# Side-chain swaps in a nanobody against a multi-ubiquitin domain protein

An aspartate on a helix, with an arginine beside it and hydrophobic side chains a turn away, marks this site on a multi-ubiquitin domain-containing protein from Bacillales. The binder is a 122-residue nanobody, numbered sequentially rather than by an antibody scheme. All structures and binding effects described here are computed predictions, not laboratory measurements.

Target (possibly a single domain of the protein): MQEEKKEHQVQIYLNSRPRIVDKEKLSFRDVIVLYYGSYDENPNVAYTVSHKRNEHTPSVSMVDGDEVQVKEGMMFSVSKTDKS

Starting nanobody: QVQLVESGGGSAQPGGSLRLSCAVSGSISIIYRMGWFRQAPGKQRELVARIGSGGTNRNYADSVKGRFTISRDNGWNTVYLQSNSLKPEDSAVYYCNVRGFDPDSIPLEEYWGQGTQVTVSS

Computed backbone of the complex, before any changes:
């Protein structure tokens, strides 16, 4: 079931899953929470986050503290690795 | 049913402090952002402070920077606003706001508290 997008919202993709978000900046940690539901503070967990405007543009990596202004159709890749 | 319970409002002298709290209860899947807005009579509701669920991205209105601090508990169910160096222009109804989402639903969810009055003497 799909609900109506509000005027100041955009649809993005997190590992190909659609998500409606506010038209604002998303931080590295915001992207992780939007995909995984939480951010793990355990130092043995490492996150990899990148984004691109569309299939034809290069990926841009993010690190903790980075932000990106979201645009309609923006595609995020998100993963985590446990180093323990 | 999601409920937001604000507390900590009241009266203060100029230069005083108040600590606002907002506790979230009920069925919300994932909390994405929490924050405080305020509205004085005859004015539009304005953002005061916002914090992301990742805990590091805090945003403040220019009018409160350096005086107000937003924080949240480790359980992510309560958000606080430490309001120091209060001025008469800080008098308003303060509203807790929570943005969340359900992994099985695309739209964001939004919830508002009923508001708590803050009054700073002139």
């Amino acid at each position: 079931m799909q609900e109506e997008k509000k005027e100041h919202q955009v649809q993005i993709y997190l590992n190909s899953r659609p998500r409606i978000v506010d038209k604002e900046k998303l931080s590295f940690r915001d992207v992780i929470v939007l995909y995984y539901g939480s951010y793990d503070e355990n130092p043995n967990v490492a996150y990899t986050v990148s984004h691109k405007r569309n299939e034809h543009t290069p990926s841009v990596s993010m690190v903790d503290g980075d932000e990106v202004q979201v645009k309609e159709g923006m595609m995020f890749s998100v993963s985590k690795t446990d180093k323990s | 049913q999601v409920q937001l319970v604000e507390s900590g409002g009241g009266s203060a002298q100029p230069g005083g402090s108040l600590r606002l709290s907002c506790a979230v209860s009920g069925s919300i899947s994932i909390i994405y952002r929490m924050g405080w807005f305020r509205q004085a009579p005859g004015k539009q509701r304005e953002l005061v402070a916002r914090i992301g669920s990742g805990g590091t991205n805090r945003n403040y209105a220019d009018s409160v920077k350096g005086r107000f601090t937003i924080s949240r508990d480790n359980g992510w169910n309560t958000v606080y606003l430490q309001s120091n160096s209060l001025k008469p222009e800080d008098s308003a109804v303060y509203y807790c706001n929570v943005r969340g989402f359900d992994p099985d639903s695309i739209p964001l969810e939004e919830y508002w508290g009923q508001g708590t009055q803050v009054t700073v003497s002139s």

That aspartate is target D30. Initially, binder R33 forms salt bridges with it and with target E24, while binder R50 pairs with E24 and binder R99 with target D22. Of the nanobody's three binding loops, CDR1 and CDR2 meet the helix, and CDR3 runs along the target strand around I20. Every swap is made in the binder, and each variant is compared with its parent, the best design so far.

## 1. D102T

D102T, in CDR3, is expected to help. Both side chains only graze target R19, so local contacts do not explain the gain. Elsewhere, binder S53 gains a hydrogen bond to target D30, and binder I30 shifts from target G37 to L34. Binder L108 trades packing on target V21 for a backbone hydrogen bond with I20. This variant becomes the parent.

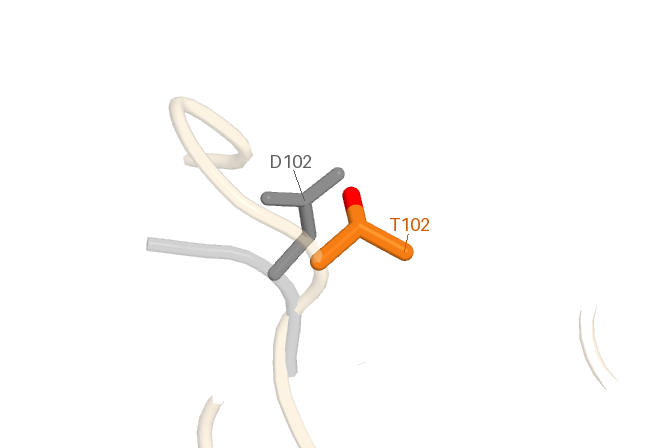
D102T, with the old side chain gray and the new one orange; target residues, blue in these close-ups, are too distant to appear here. The close-ups each come from a single predicted structure, whose polar contacts are dashed; only those that persist from model to model count as bonds in the text.

## 2. S53K

S53K is expected to hurt badly. This CDR2 serine hydrogen-bonds to target D30 and rests against V33, whereas the lysine variant has no reliable binding pose. Lysine complements aspartate in charge but is probably too long for this close approach. Serine stays.

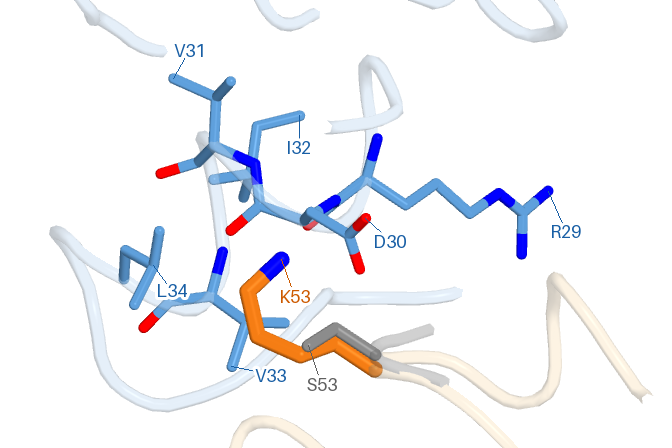
S53K laid onto the parent's pose, beside target R29, D30, V33 and L34.

## 3. R33T

A large loss of binding is expected from R33T, in CDR1. Arginine bridges target E24 and D30, and without it the model cannot place the nanobody confidently. Short, neutral threonine presumably offers neither the reach nor the charge these carboxylates need, and the swap is dropped.

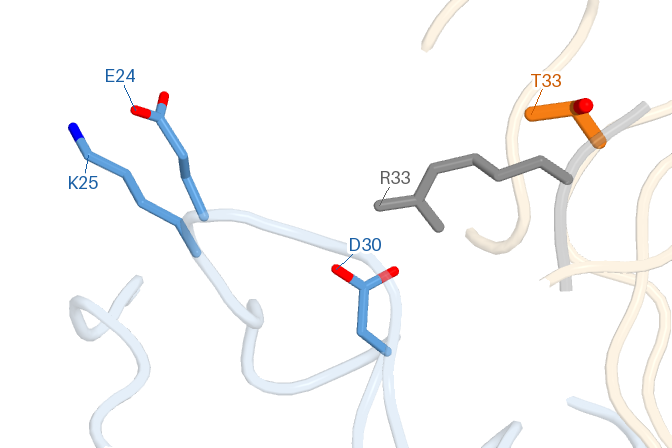
R33T near target E24, K25 and D30.

## 4. I106L

I106L is expected to make little difference. In CDR3, leucine keeps isoleucine's packing against target P18, R19 and I20 and its backbone hydrogen bond with I20, suggesting that either hydrophobic shape fits. A new hydrogen bond from binder N74 to target E41 brings no net gain, and the parent stands.

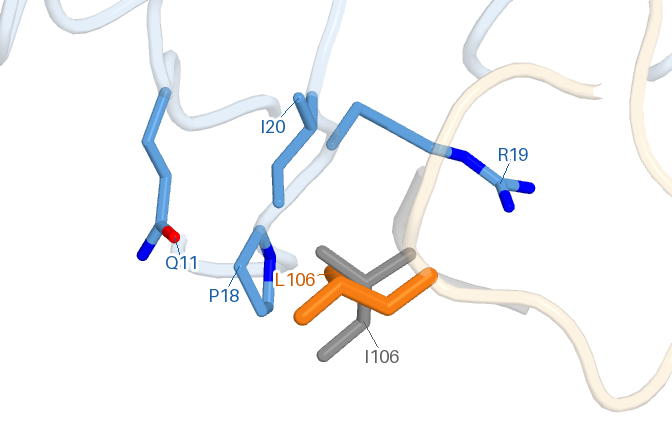
I106L against target P18, R19 and I20.

## 5. I30T/L108M

Together, I30T and L108M are expected to hurt. In CDR1, the smaller, more polar threonine keeps contact with target V33 but loses L34. In CDR3, methionine retains the backbone bond with target I20 and adds packing on V21, while binder P107 settles against I20. Lost hydrophobic cover on the helix may outweigh these additions, but the swaps are not tested separately. Neither is kept.

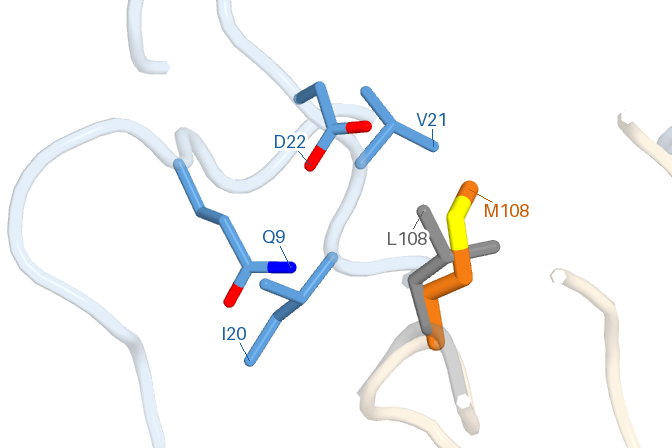
L108M beside target I20, V21 and D22.

## 6. F101Y

The CDR3 swap F101Y is expected to help. Tyrosine preserves the ring's packing on target R19 and L34 and adds a hydrogen bond to the backbone of I20, although binder L108 loses its own bond to that residue. The likely advantage is a hydroxyl that finds a partner without disturbing the aromatic fit. Y101 joins the parent.

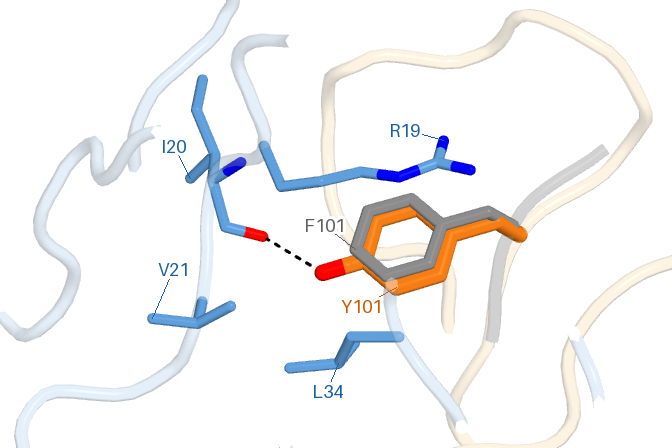
F101Y among target R19, I20, V21 and L34.

## 7. N57I

N57I is expected to hurt this parent severely. The CDR2 asparagine hydrogen-bonds to target S27 and D30, which an isoleucine side chain cannot do, and the variant yields no dependable pose. Those bonds may matter in this particular setting, so the parent is unchanged.

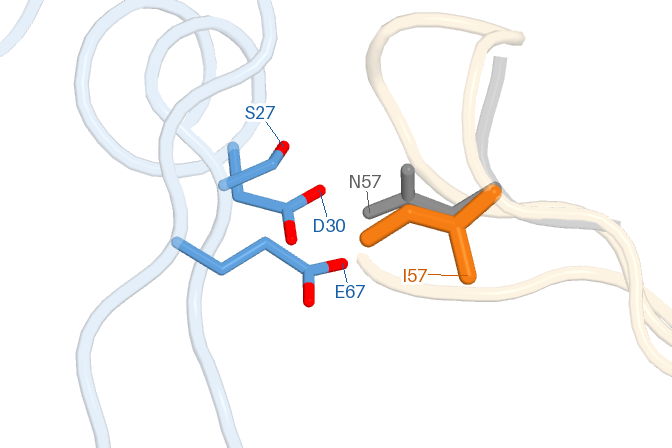
N57I laid onto the parent's pose, near target S27, D30 and E67.

## 8. R99P/D104W

The CDR3 pair R99P/D104W is expected to hurt greatly. R99 forms a salt bridge with target D22, while D104 has no lasting target contact. Proline removes the charge and constrains the backbone, and tryptophan adds considerable bulk. Either could explain why no convincing complex emerges, and both are discarded.

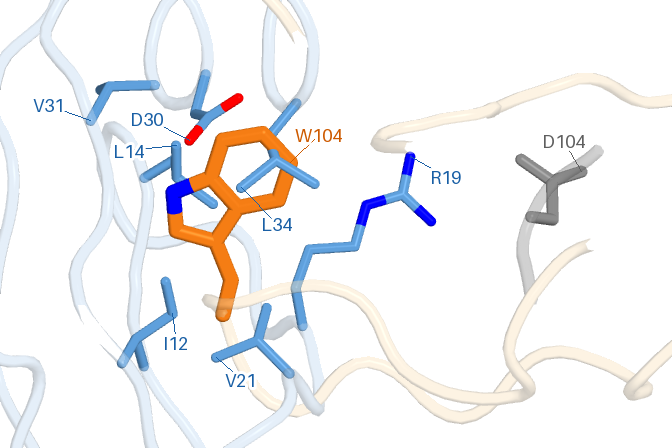
D104W laid onto the parent's pose, with target residues including R19, V21, D30 and L34.

## 9. S53R

S53R is expected to hurt sharply. Serine's contacts with target D30 and V33 give way to an uncertain pose, as they did with lysine. The shared result suggests that this CDR2 position lacks room for a long, charged side chain, so S53 remains.

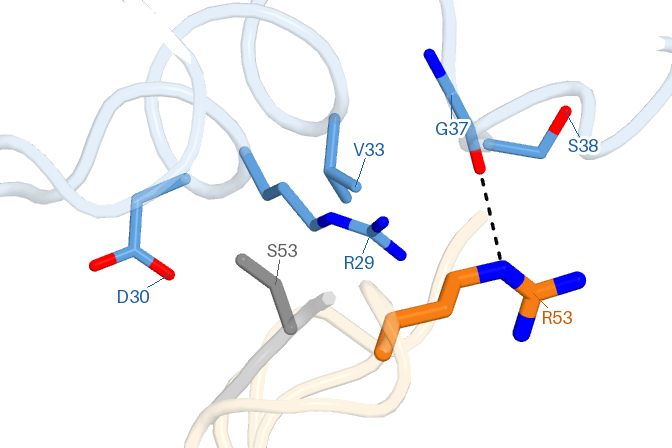
S53R near target R29, D30 and V33.

## 10. R99H/D104I

R99H/D104I is expected to hurt binding substantially. Histidine is shorter than arginine and mostly neutral, making it a poor salt-bridge partner for target D22. Isoleucine meanwhile replaces a CDR3 charge that had no stable target partner. No trustworthy pose results, and the pair is set aside without revealing which swap is responsible.

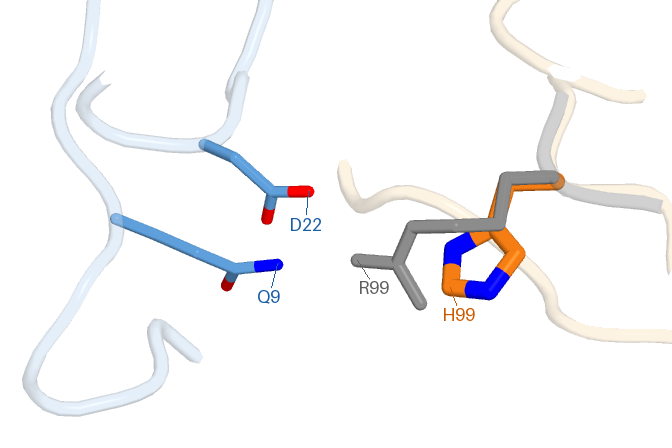
R99H near target Q9 and D22.

## 11. S29V

S29V, in CDR1, is expected to hurt. Serine and valine both merely brush target G37, so the contacts offer no explanation. A branched hydrophobic side chain may suit the loop less well, and serine is retained.

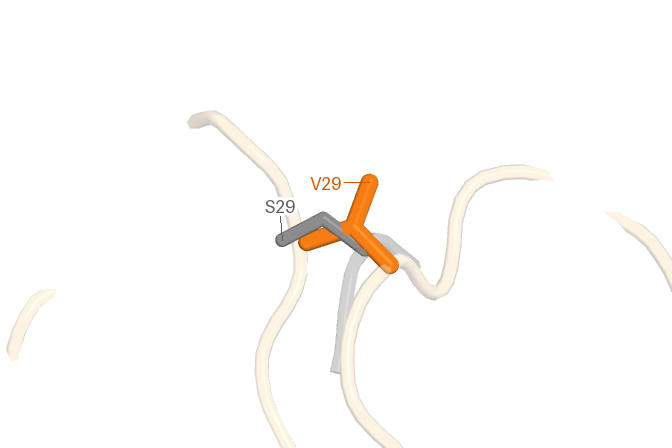
S29V, with no target residue close enough to draw.

## 12. G54E/S105D

A steep decline in binding is expected for G54E/S105D. G54 in CDR2 lightly touches target R29, D30 and V33, and S105 in CDR3 hydrogen-bonds to the target at R19 through a backbone group. The variant has no secure pose despite these nearby arginines. Crowding at the helix or repulsion from target D30 is plausible, but neither swap is isolated or kept.

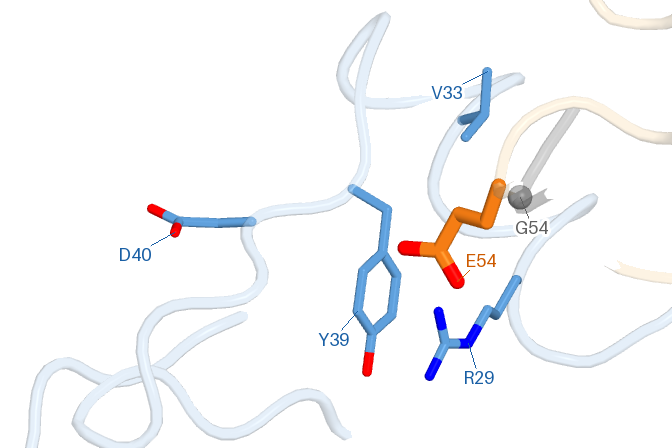
G54E laid onto the parent's pose, near target R29, V33, Y39 and D40.

## 13. P107G

P107G is expected to help. Proline only skims target E4 and I20, glycine only I20, and binder S53 loses a backbone hydrogen bond to target D30. These contacts do not account for the gain, though a more flexible CDR3 might settle more easily along the strand. G107 is carried forward.

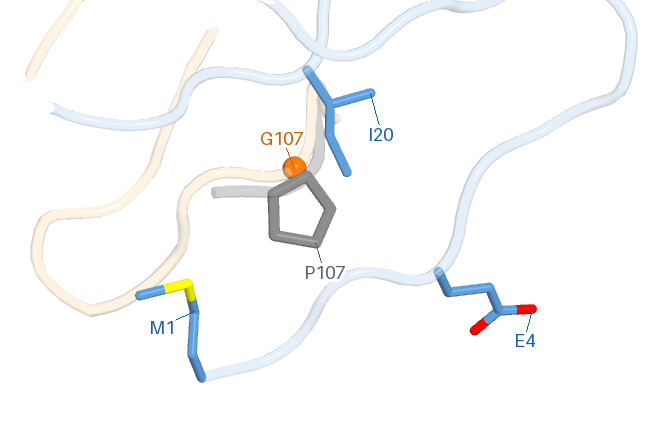
P107G near target M1, E4 and I20.

## 14. I30W/L108R

Combining I30W with L108R is expected to hurt heavily. In the parent, I30 packs against target L34, and L108 makes glancing contact with target Q9, I20 and D22. The variant cannot be positioned reliably. Tryptophan may crowd the helix, or arginine may disturb CDR3, and both are left behind.

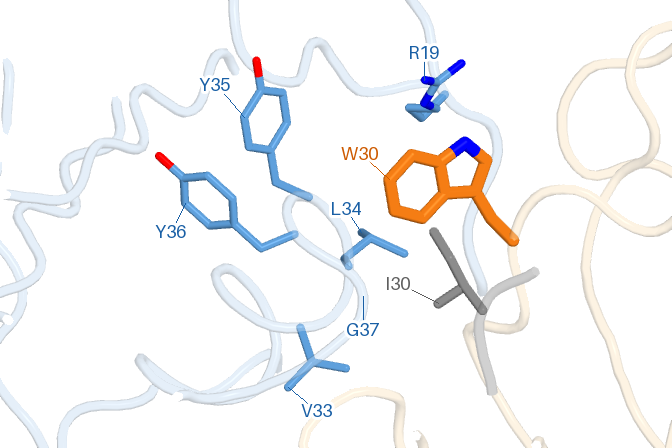
I30W near target V33, L34, Y35 and G37.

## 15. R99K

R99K is expected to leave binding about the same. Lysine maintains the salt bridge with target D22, suggesting that either long cation serves here. Binder N57 loses its hydrogen bond to target S27, and the parent keeps arginine.

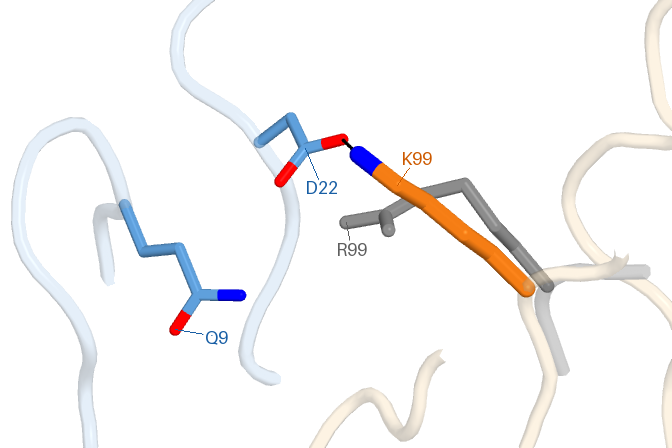
R99K near target Q9 and D22.

## 16. N57H

No appreciable change is expected from N57H. Asparagine now hydrogen-bonds to target S27 and E67, whereas histidine hardly touches them. These bonds therefore seem dispensable in the current parent, but histidine offers no advantage and is not adopted.

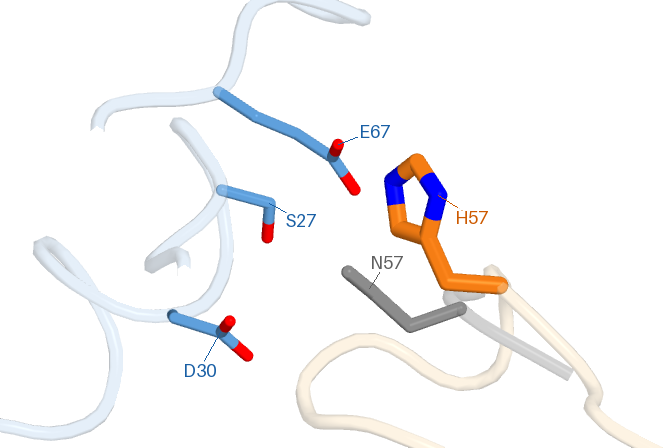
N57H near target S27, D30 and E67.

## 17. N57I/R99K

N57I/R99K is expected to help. Isoleucine replaces hydrogen bonds to target S27 and E67 with packing across K25, L26, S27 and E67, while lysine keeps the D22 salt bridge. Binder Y32 also gains packing on target V21 and D22 and a hydrogen bond to the D22 backbone. This variant becomes the parent.

R99K alone was neutral, and N57I was strongly unfavorable before G107 was present. Isoleucine's packing thus seems to depend on K99, G107 or both, showing how a swap's effect can change with its background.

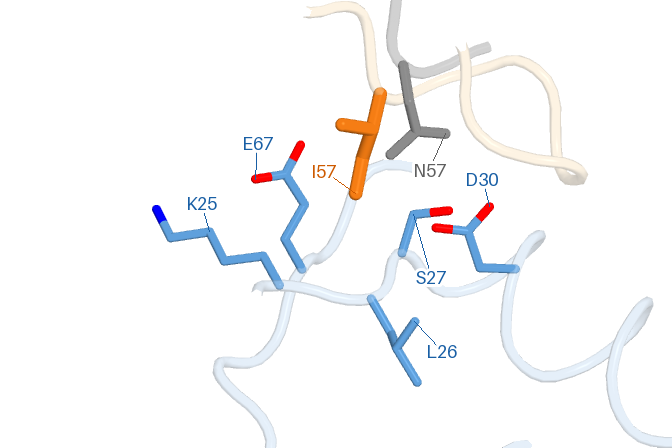
N57I against target K25, L26, S27 and E67.

## 18. G100A

G100A is expected to be roughly neutral. Neither CDR3 residue holds a steady target contact, although binder Y32 loses its packing on target L26. The added methyl group appears tolerated, but the parent keeps glycine.

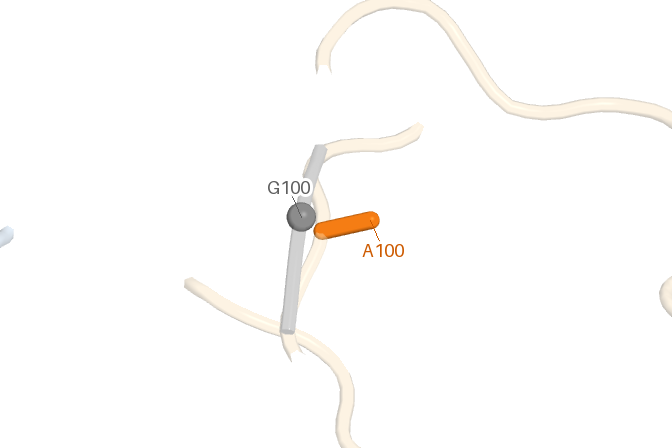
G100A, with no target residue within drawing distance.

## 19. T102L

T102L is expected neither to help nor to hurt noticeably. Neither side chain engages the target consistently, so leucine's larger hydrophobic surface probably has nothing to pack against in this part of CDR3. Threonine stays.

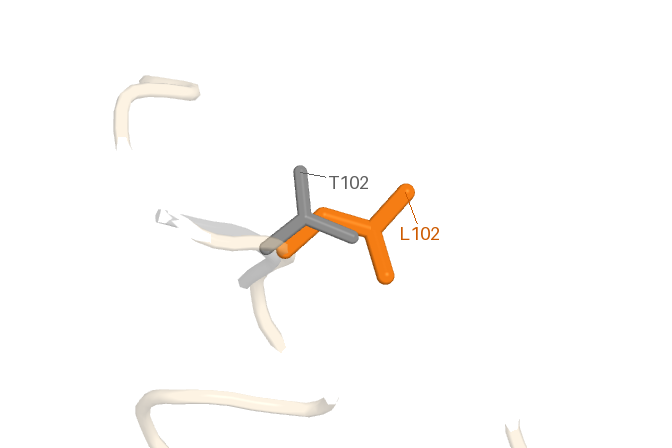
T102L, with no target residue near enough to show.

## What the target wants from a binder

Variant 17 is the best design, carrying N57I/R99K/F101Y/D102T/P107G. Its interface is confidently modelled, and it is predicted to bind far better than the starting nanobody.

Final nanobody: QVQLVESGGGSAQPGGSLRLSCAVSGSISIIYRMGWFRQAPGKQRELVARIGSGGTIRNYADSVKGRFTISRDNGWNTVYLQSNSLKPEDSAVYYCNVKGYTPDSIGLEEYWGQGTQVTVSS

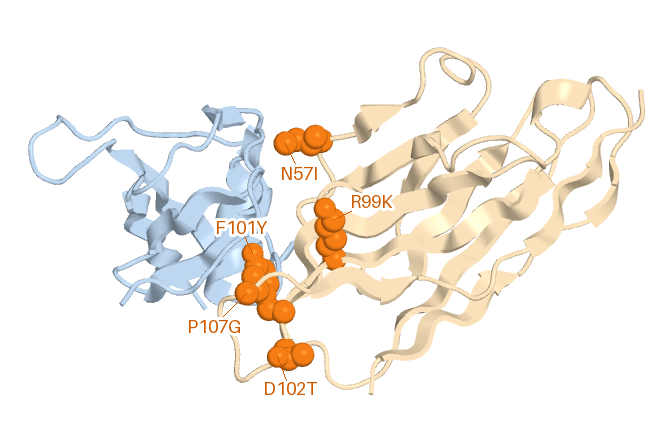
The final complex, with the target pale blue, the binder pale orange and side chains that differ from the start as orange spheres.

The predictions favor long, positive side chains facing the target's acidic residues. Binder R33 bridges target E24 and D30, binder R50 also meets E24, and lysine or arginine at binder position 99 pairs with target D22.

They also favor hydrophobic packing combined with backbone hydrogen bonds. Binder I30 covers target V33 and L34, while binder Y32 and Y101 pack on L34 and bond to the target backbone at D22 and I20, respectively. Isoleucine or leucine suits binder position 106 along the strand. Glycine is preferred to proline at 107, and threonine to aspartate at 102, though neither makes much contact. Isoleucine at binder position 57 is favored only in the background containing K99 and G107.

Against target D30, the predictions favor keeping binder S53 and G54 small. Avoid long cations at binder position 53, valine at 29 and loss of the arginine at 33. The paired swaps also caution, less conclusively, against removing the charge at 99, replacing I30 with a polar or bulky residue, or adding acids at 54 and 105.